The target is an HxlR family DNA-binding transcriptional regulator from Streptomycetaceae.

Target sequence: MNGSGSRIEIGALPGRPCSAAAALQVVGEKWTLLAVREIFFGNHRFEAIARNTGAPRDRLAARLRSLEHAGLVERRPYSERPPRHEYHLTEAGRDLAPVIRALLDWGDRWVHEEPPVVMVHEPAATTDAESRGKGDGSHGHDLDTAWICRTCGEEVVRGSLTVDVRSPGWDRTGPASAPAAP

Starting minibinder sequence: MSFLEGMTREELQEYMDELLARQKYIDAKNANDNGSPPEEVYDELDDFMEEYIEALDAYEAAQ

Every structure and binding effect described here is predicted by computer, not measured.

## Round 1

What does Gly6→Pro + Lys24→Ala + Glu50→Asp do to the starting binder?

Prediction: The variant is predicted to bind more weakly and is dropped. Binder Glu50, on helix 2, originally forms a salt bridge with target Arg75, lies against target Arg84 and hydrogen-bonds to target His85. The other two positions have no stable target contact. The variant cannot be placed reliably on the target, so the cause is unclear.

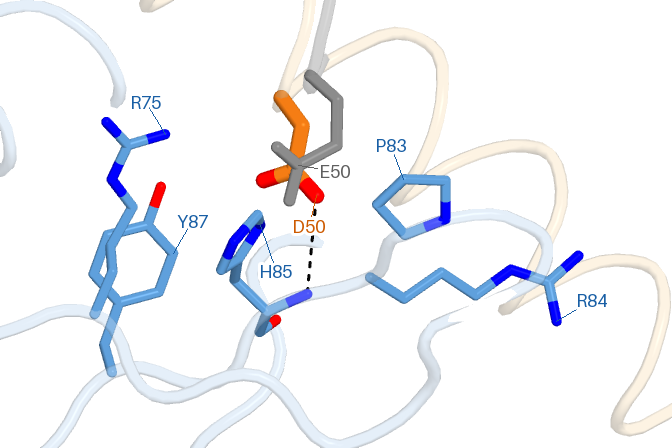
Glu50→Asp, with the old side chain in gray, the new one in orange, and target residues including Arg75, Arg84 and His85 in blue. Only one of the repeated predictions is pictured each time, with dashes for its possible hydrogen bonds; only those that persist from model to model count as bonds in the text.

## Round 2

How does Asp46→Asn + Glu50→Asp + Glu60→His fare?

Prediction: It is predicted to be very harmful. In the starting binder, Asp46 pairs with target Arg45 and Glu60 rests against target Arg65. Removing negative charge near these arginines may matter, but the new contacts are uncertain.

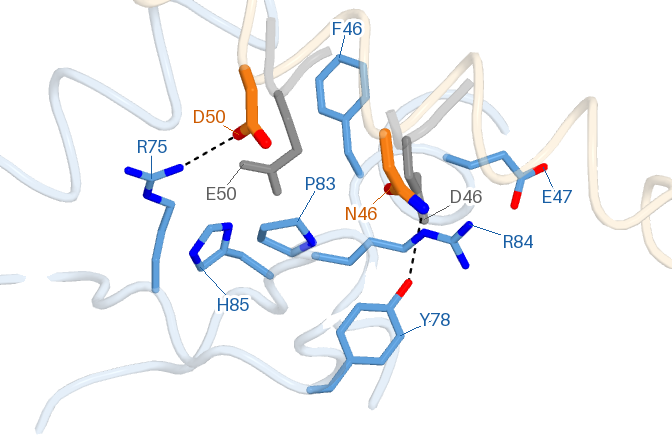
Asp46→Asn + Glu50→Asp near target Phe46, Glu47, Arg75 and His85.

## Round 3

What follows from Asp27→Gln + Pro37→Glu + Glu50→Ile?

Prediction: These mutations are predicted to diminish binding. No dependable binding arrangement emerges. Chemically, Gln27 on helix 1 cannot keep the salt bridge to target Arg57, and the Ile50 side chain cannot hydrogen-bond to target His85.

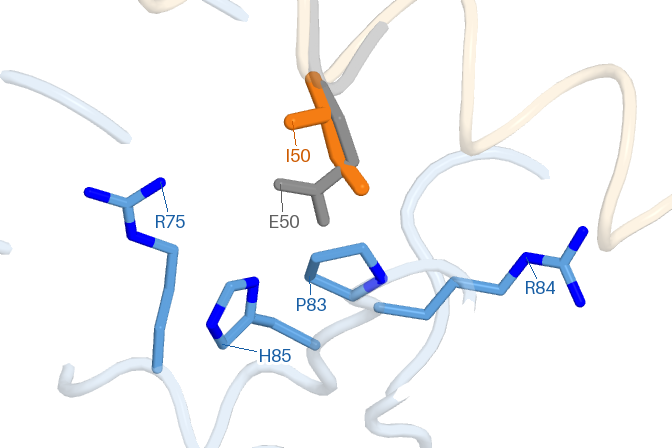
Glu50→Ile beside target Arg75, Arg84 and His85.

## Round 4

What about Asp46→Thr + Glu50→Arg + Ile53→Val?

Prediction: This binder is predicted to bind far more weakly. Its placement is unresolved, but Arg50 puts a positive charge where an acid faced target Arg75 and Arg84, so repulsion is plausible. Val53 also offers target Ala61 less surface than isoleucine does.

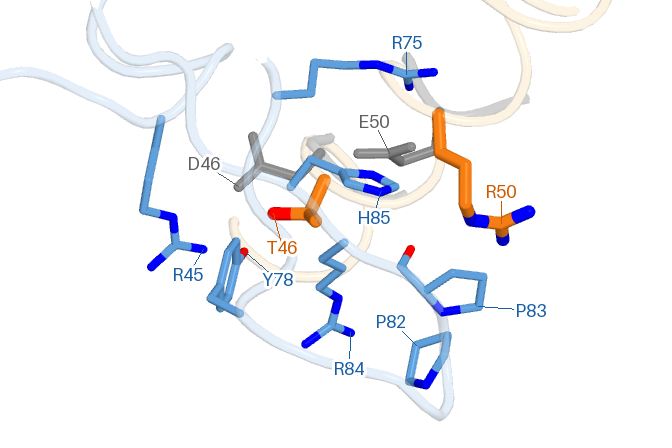
Glu50→Arg + Asp46→Thr, overlaid on the earlier design's pose, near target Arg45, Arg75 and Arg84.

## Round 5

Does Pro37→Ile + Tyr42→Leu + Glu50→Asp change binding?

Prediction: The set is predicted to be harmful. Beforehand, the binder's loop residue Pro37 touches target Arg51, and its Tyr42 covers target Glu47 and Ala48. Without a trustworthy model of the new complex, no single mutation can be blamed.

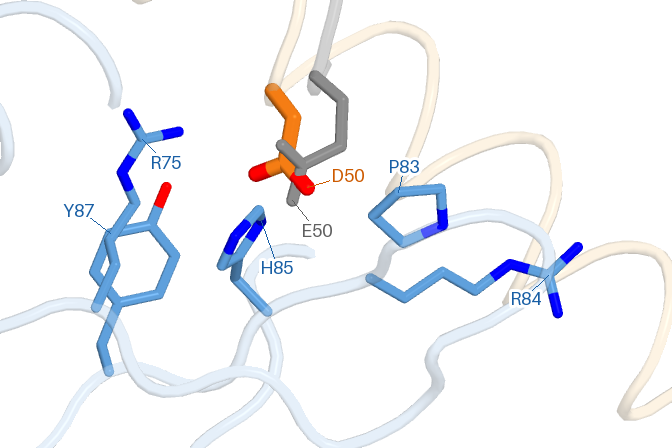
Glu50→Asp among target Arg75, Arg84, His85 and Tyr87.

## Round 6

What is the effect of Pro37→Ile + Asp47→Thr + Asp57→Ser?

Prediction: It is predicted to be harmless, leaving binding about the same. Binder Ile37 still touches target Arg51. Thr47 and Ser57 replace salt bridges with hydrogen bonds to target Arg84 and Arg65, respectively, suggesting that neutral polar groups can serve here. The starting binder remains the best design so far.

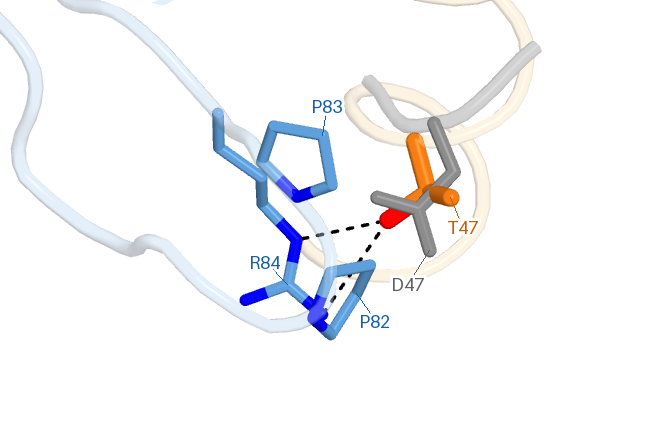
Asp47→Thr beside target Pro82, Pro83 and Arg84.

## Round 7

How does the binder respond to Glu39→Pro + Glu50→Asp + Ala58→Leu?

Prediction: It is predicted to bind more weakly. Proline cannot keep Glu39's salt bridge to target Arg45 and may disturb helix 2, while binder Ala58 has no lasting contact to lose. The variant's own contacts are too uncertain to settle the cause.

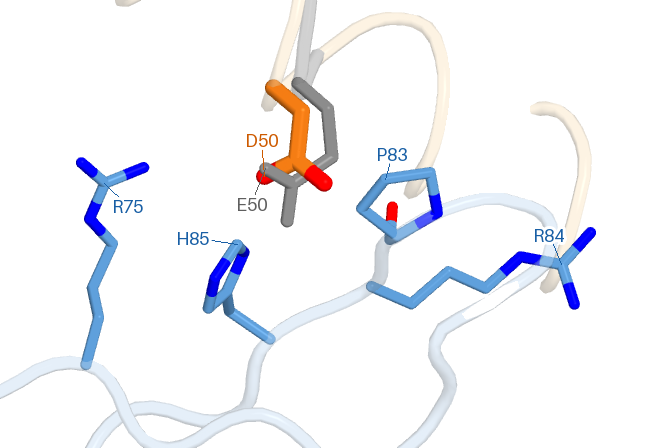
Glu50→Asp facing target Arg75, Pro83, Arg84 and His85.

## Round 8

What happens with Tyr42→Asp + Glu50→Tyr + Tyr52→His?

Prediction: Together they are predicted to diminish binding sharply. The binder finds no convincing fit. Possibly Asp42 repels target Glu47, bulky Tyr50 cannot replace an acid beside target Arg75, or His52 covers target Asp58 and Ala61 less well than tyrosine.

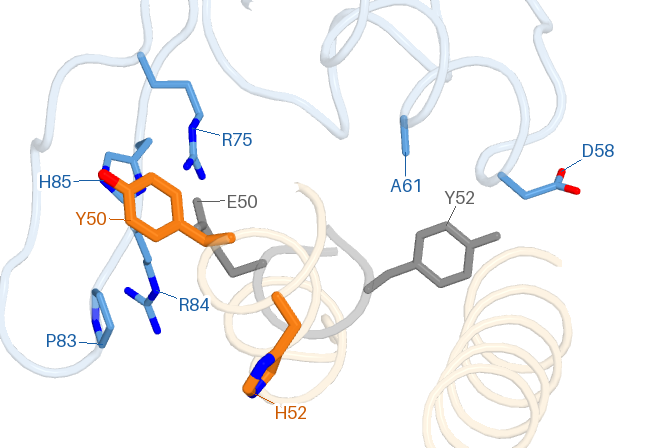
Glu50→Tyr + Tyr52→His, superimposed on the earlier design's pose, with target Asp58, Ala61, Arg75 and His85.

## Round 9

Where does Met49→Ser + Tyr52→Thr + Leu56→Gln lead?

Prediction: The combination is predicted to be very harmful. Along binder helix 2, Met49 meets target Phe46 and Arg57, Tyr52 meets target Asp58 and Ala61, and Leu56 meets target Ala62 and Arg65. Smaller or more polar side chains probably erode this packing, although the new interface cannot be modelled reliably.

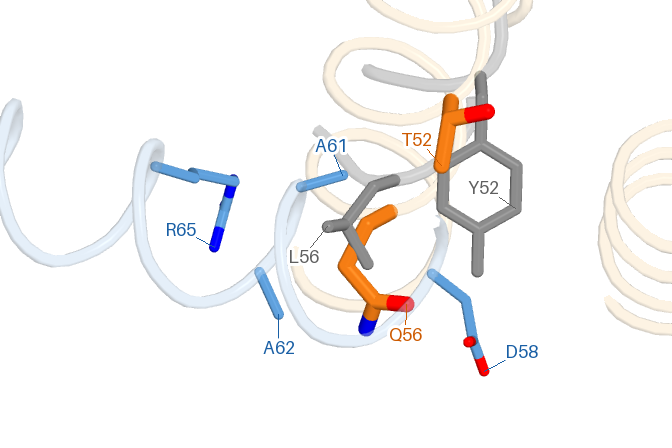
Leu56→Gln + Tyr52→Thr, placed on the earlier design's pose, opposite target Asp58, Ala61, Ala62 and Arg65.

## Round 10

How does Asp43→Gln + Glu50→Asp + Ile53→Met compare with the starting binder?

Prediction: It is predicted to bind far more tightly and becomes the best design so far. Where binder Ile53 touches only target Ala61, the longer, flexible Met53 also reaches target Arg65 and Arg75. Asp50 keeps the hydrogen bonds to target His85 but loses the salt bridge to target Arg75, which binder Asp57 picks up. Gln43 still lies against target Arg84 without pairing by charge, and the binder's salt bridges to target Arg45 disappear.

Broader packing by Met53 is a plausible reason, though it is not isolated. Asp50 also appears in several earlier losing variants, so its effect may depend on the accompanying mutations.

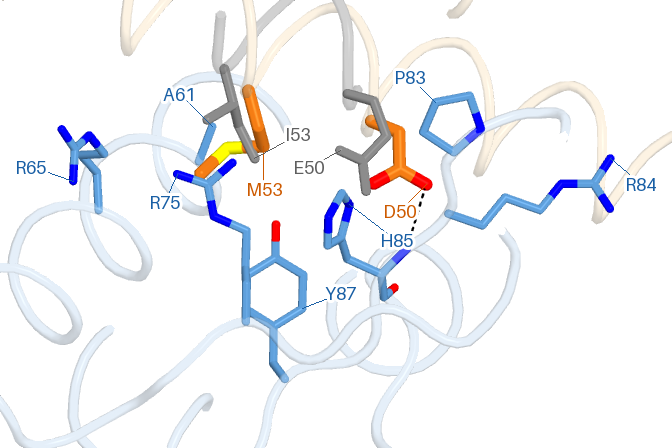
Glu50→Asp + Ile53→Met with target Ala61, Arg65, Arg75 and His85.

## Round 11

What does Gln23→Ala + Tyr42→Leu + Glu60→His do to this new design?

Prediction: The trio is predicted to boost binding greatly and is carried forward. Binder Ala23 stays against target Arg57. Tyr42, by now resting on target Arg51, gives way to a leucine that only grazes target Glu47. His60 gives up glutamate's contacts with target Arg65 and His69.

These local changes do not explain the gain. It may arise elsewhere, as binder Asp50 and Glu54 replace Asp57 in pairing with target Arg75.

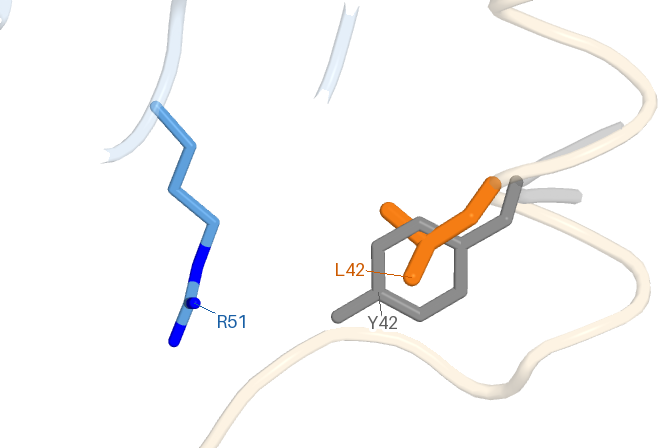
Tyr42→Leu near target Arg51.

## Round 12

What comes of Asp27→Glu + Leu45→Ser + Glu54→Asp?

Prediction: Compared with the best design so far, this one is predicted to bind more weakly. Binder Glu27 retains the salt bridge to target Arg57, and Asp54 pairs with target Arg65 as well as Arg75. However, Ser45 loses leucine's packing against target Glu47, and binder Asp46 and Asp50 lose hydrogen bonds to the backbones of target Phe46 and His85, respectively. Those losses may outweigh the added charge pairing.

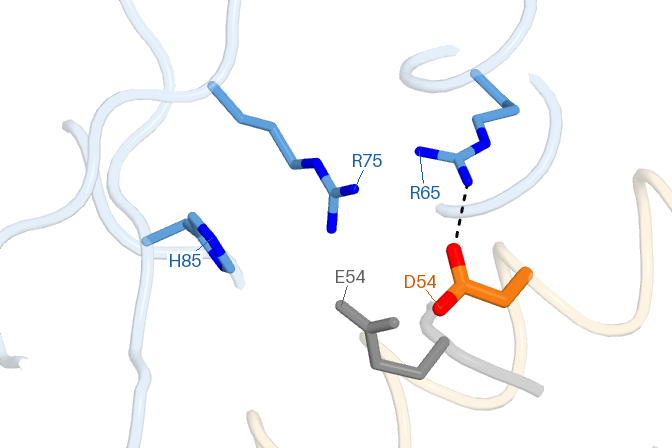
Glu54→Asp with target Arg65, Arg75 and His85.

## Round 13

How does Ser36→Asp + Met53→Glu + Asp57→Trp turn out?

Prediction: It is predicted to be strongly harmful. Binder position 36 still only brushes target Arg51. Glu53 leaves methionine's contacts with target Ala61 and Arg65 for target Phe46 and Tyr87, where partly burying a charge may cost more than its hydrogen bond to Tyr87 repays. Trp57 spreads over target Arg65, Glu68 and His69 but forfeits the salt bridge to Arg65.

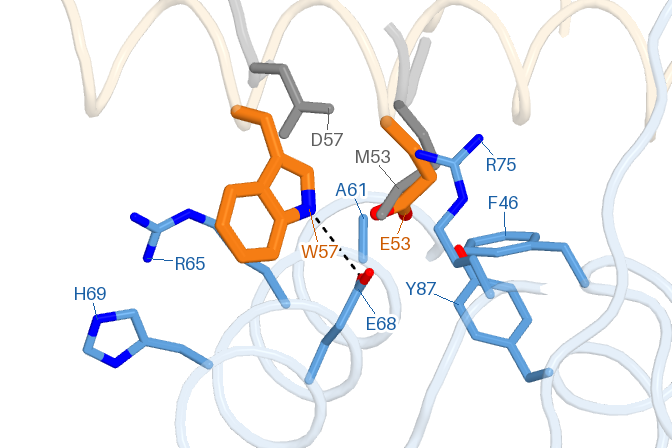
Met53→Glu + Asp57→Trp among target Phe46, Arg65, Glu68, His69 and Tyr87.

## Round 14

What if the binder takes Leu45→Tyr + Asp46→Arg + Met53→Asp?

Prediction: This is predicted to diminish binding severely. With no clear bound structure, the reasons are tentative. Arg46 is probably a poor substitute for an aspartate that hydrogen-bonds to the backbone of target Phe46 and Glu47, and Asp53 lacks methionine's nonpolar reach.

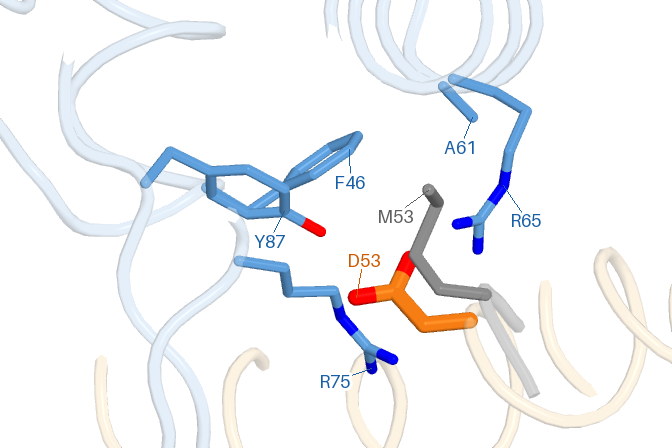
Met53→Asp, overlaid on the earlier design's pose, near target Phe46, Ala61, Arg65 and Arg75.

## Round 15

Does Asp46→Leu + Asp47→Glu + Leu56→His make a difference?

Prediction: The resulting binder is predicted to bind much more weakly. Its position on the target is uncertain. The Leu46 side chain cannot hydrogen-bond to the target backbone, and His56 brings a polar ring where leucine sits against target Ala61 and Arg65. Binder Glu47 preserves the charge that pairs with target Arg84, but lengthens the side chain.

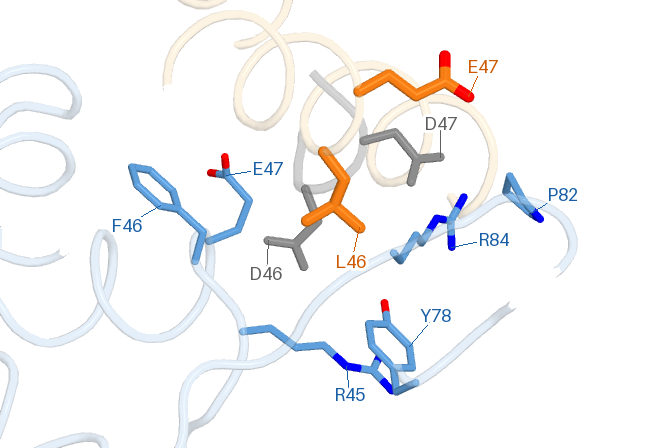
Asp46→Leu + Asp47→Glu beside target Arg45, Phe46, Glu47 and Arg84.

## Round 16

What results from Gln43→Asn + Asp50→Lys + Leu56→Arg?

Prediction: These mutations are predicted to be very harmful. No reliable complex emerges, but charge repulsion is a likely factor: Lys50 replaces an acid paired with target Arg75, and Arg56 replaces a leucine beside target Arg65. Shorter Asn43 may also miss glutamine's hydrogen bond to target Tyr78.

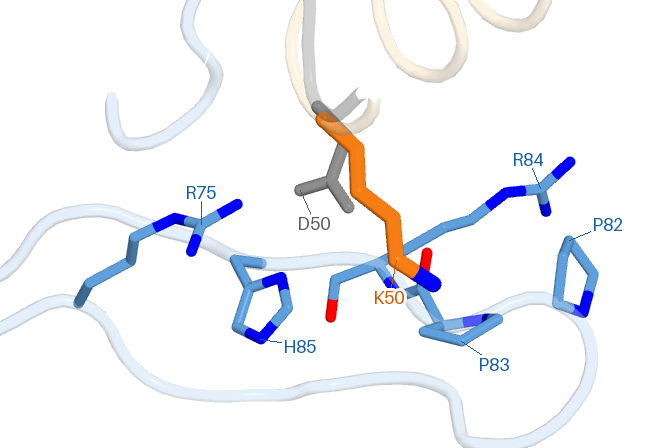
Asp50→Lys, superimposed on the earlier design's pose, with target Arg75, Arg84 and His85.

## Round 17

How does Asp46→Asn + Glu54→Asp + Ala62→Lys affect binding?

Prediction: The set is predicted to be helpful and is kept. Binder Asn46 preserves the hydrogen bonds to the backbone of target Phe46 and Glu47, Asp54 maintains the salt bridge to target Arg75, and Lys62 has no stable target contact. Removing a negative charge beside target Glu47 may help, but the largely unchanged contacts do not establish a cause.

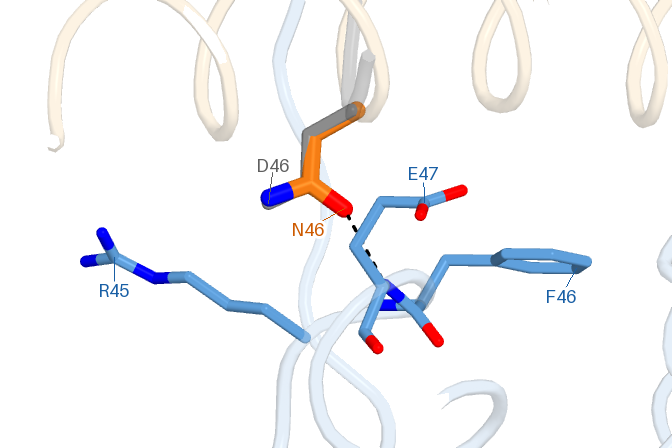
Asp46→Asn next to target Arg45, Phe46 and Glu47.

## What this target wants

The best design overall combines the mutations of rounds 10, 11 and 17 and is predicted to bind far more tightly than the starting binder.

Final sequence: MSFLEGMTREELQEYMDELLARAKYIDAKNANDNGSPPEEVLQELNDFMDEYMDALDAYHAKQ

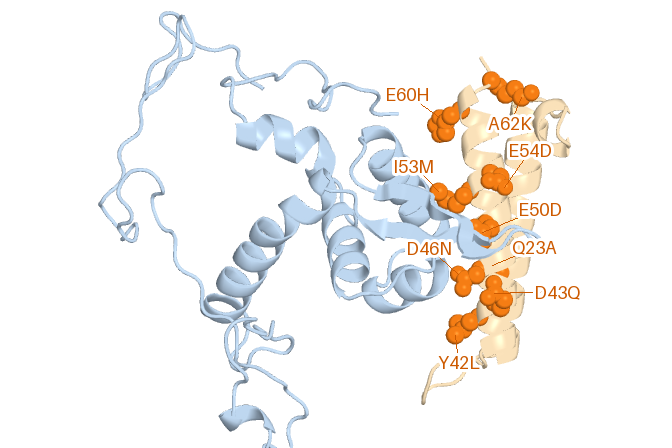
The whole final complex, with the target in pale blue, the binder in pale orange and side chains that differ from the start as orange spheres.

The predictions favor an interface carried mainly by binder helix 2. Its packing comes from large, mostly nonpolar side chains: Leu45 against target Glu47, Met49 against target Phe46 and Arg57, and Tyr52, Met53 and Leu56 around target Ala61, with Met53 also reaching target Leu64 and Arg65.

They also favor short polar side chains that meet the target backbone: Asn or Asp at binder position 46 for target Phe46 and Glu47, and Asp at position 50, in the company of Gln43 and Met53, for target His85. Binder acids complement the target's arginines, with Asp27 facing Arg57 and Asp50 and Asp54 facing Arg75. Binder positions 47 and 57 appear to tolerate neutral hydrogen-bonding residues, and salt bridges to target Arg45 seem dispensable.

The predictions disfavor variants with a basic or hydrophobic residue at binder position 50, an acid at 53, Thr, Arg or Leu at 46, or polar replacements along the packing face. Because every mutation comes with others, these preferences are inferences from combinations.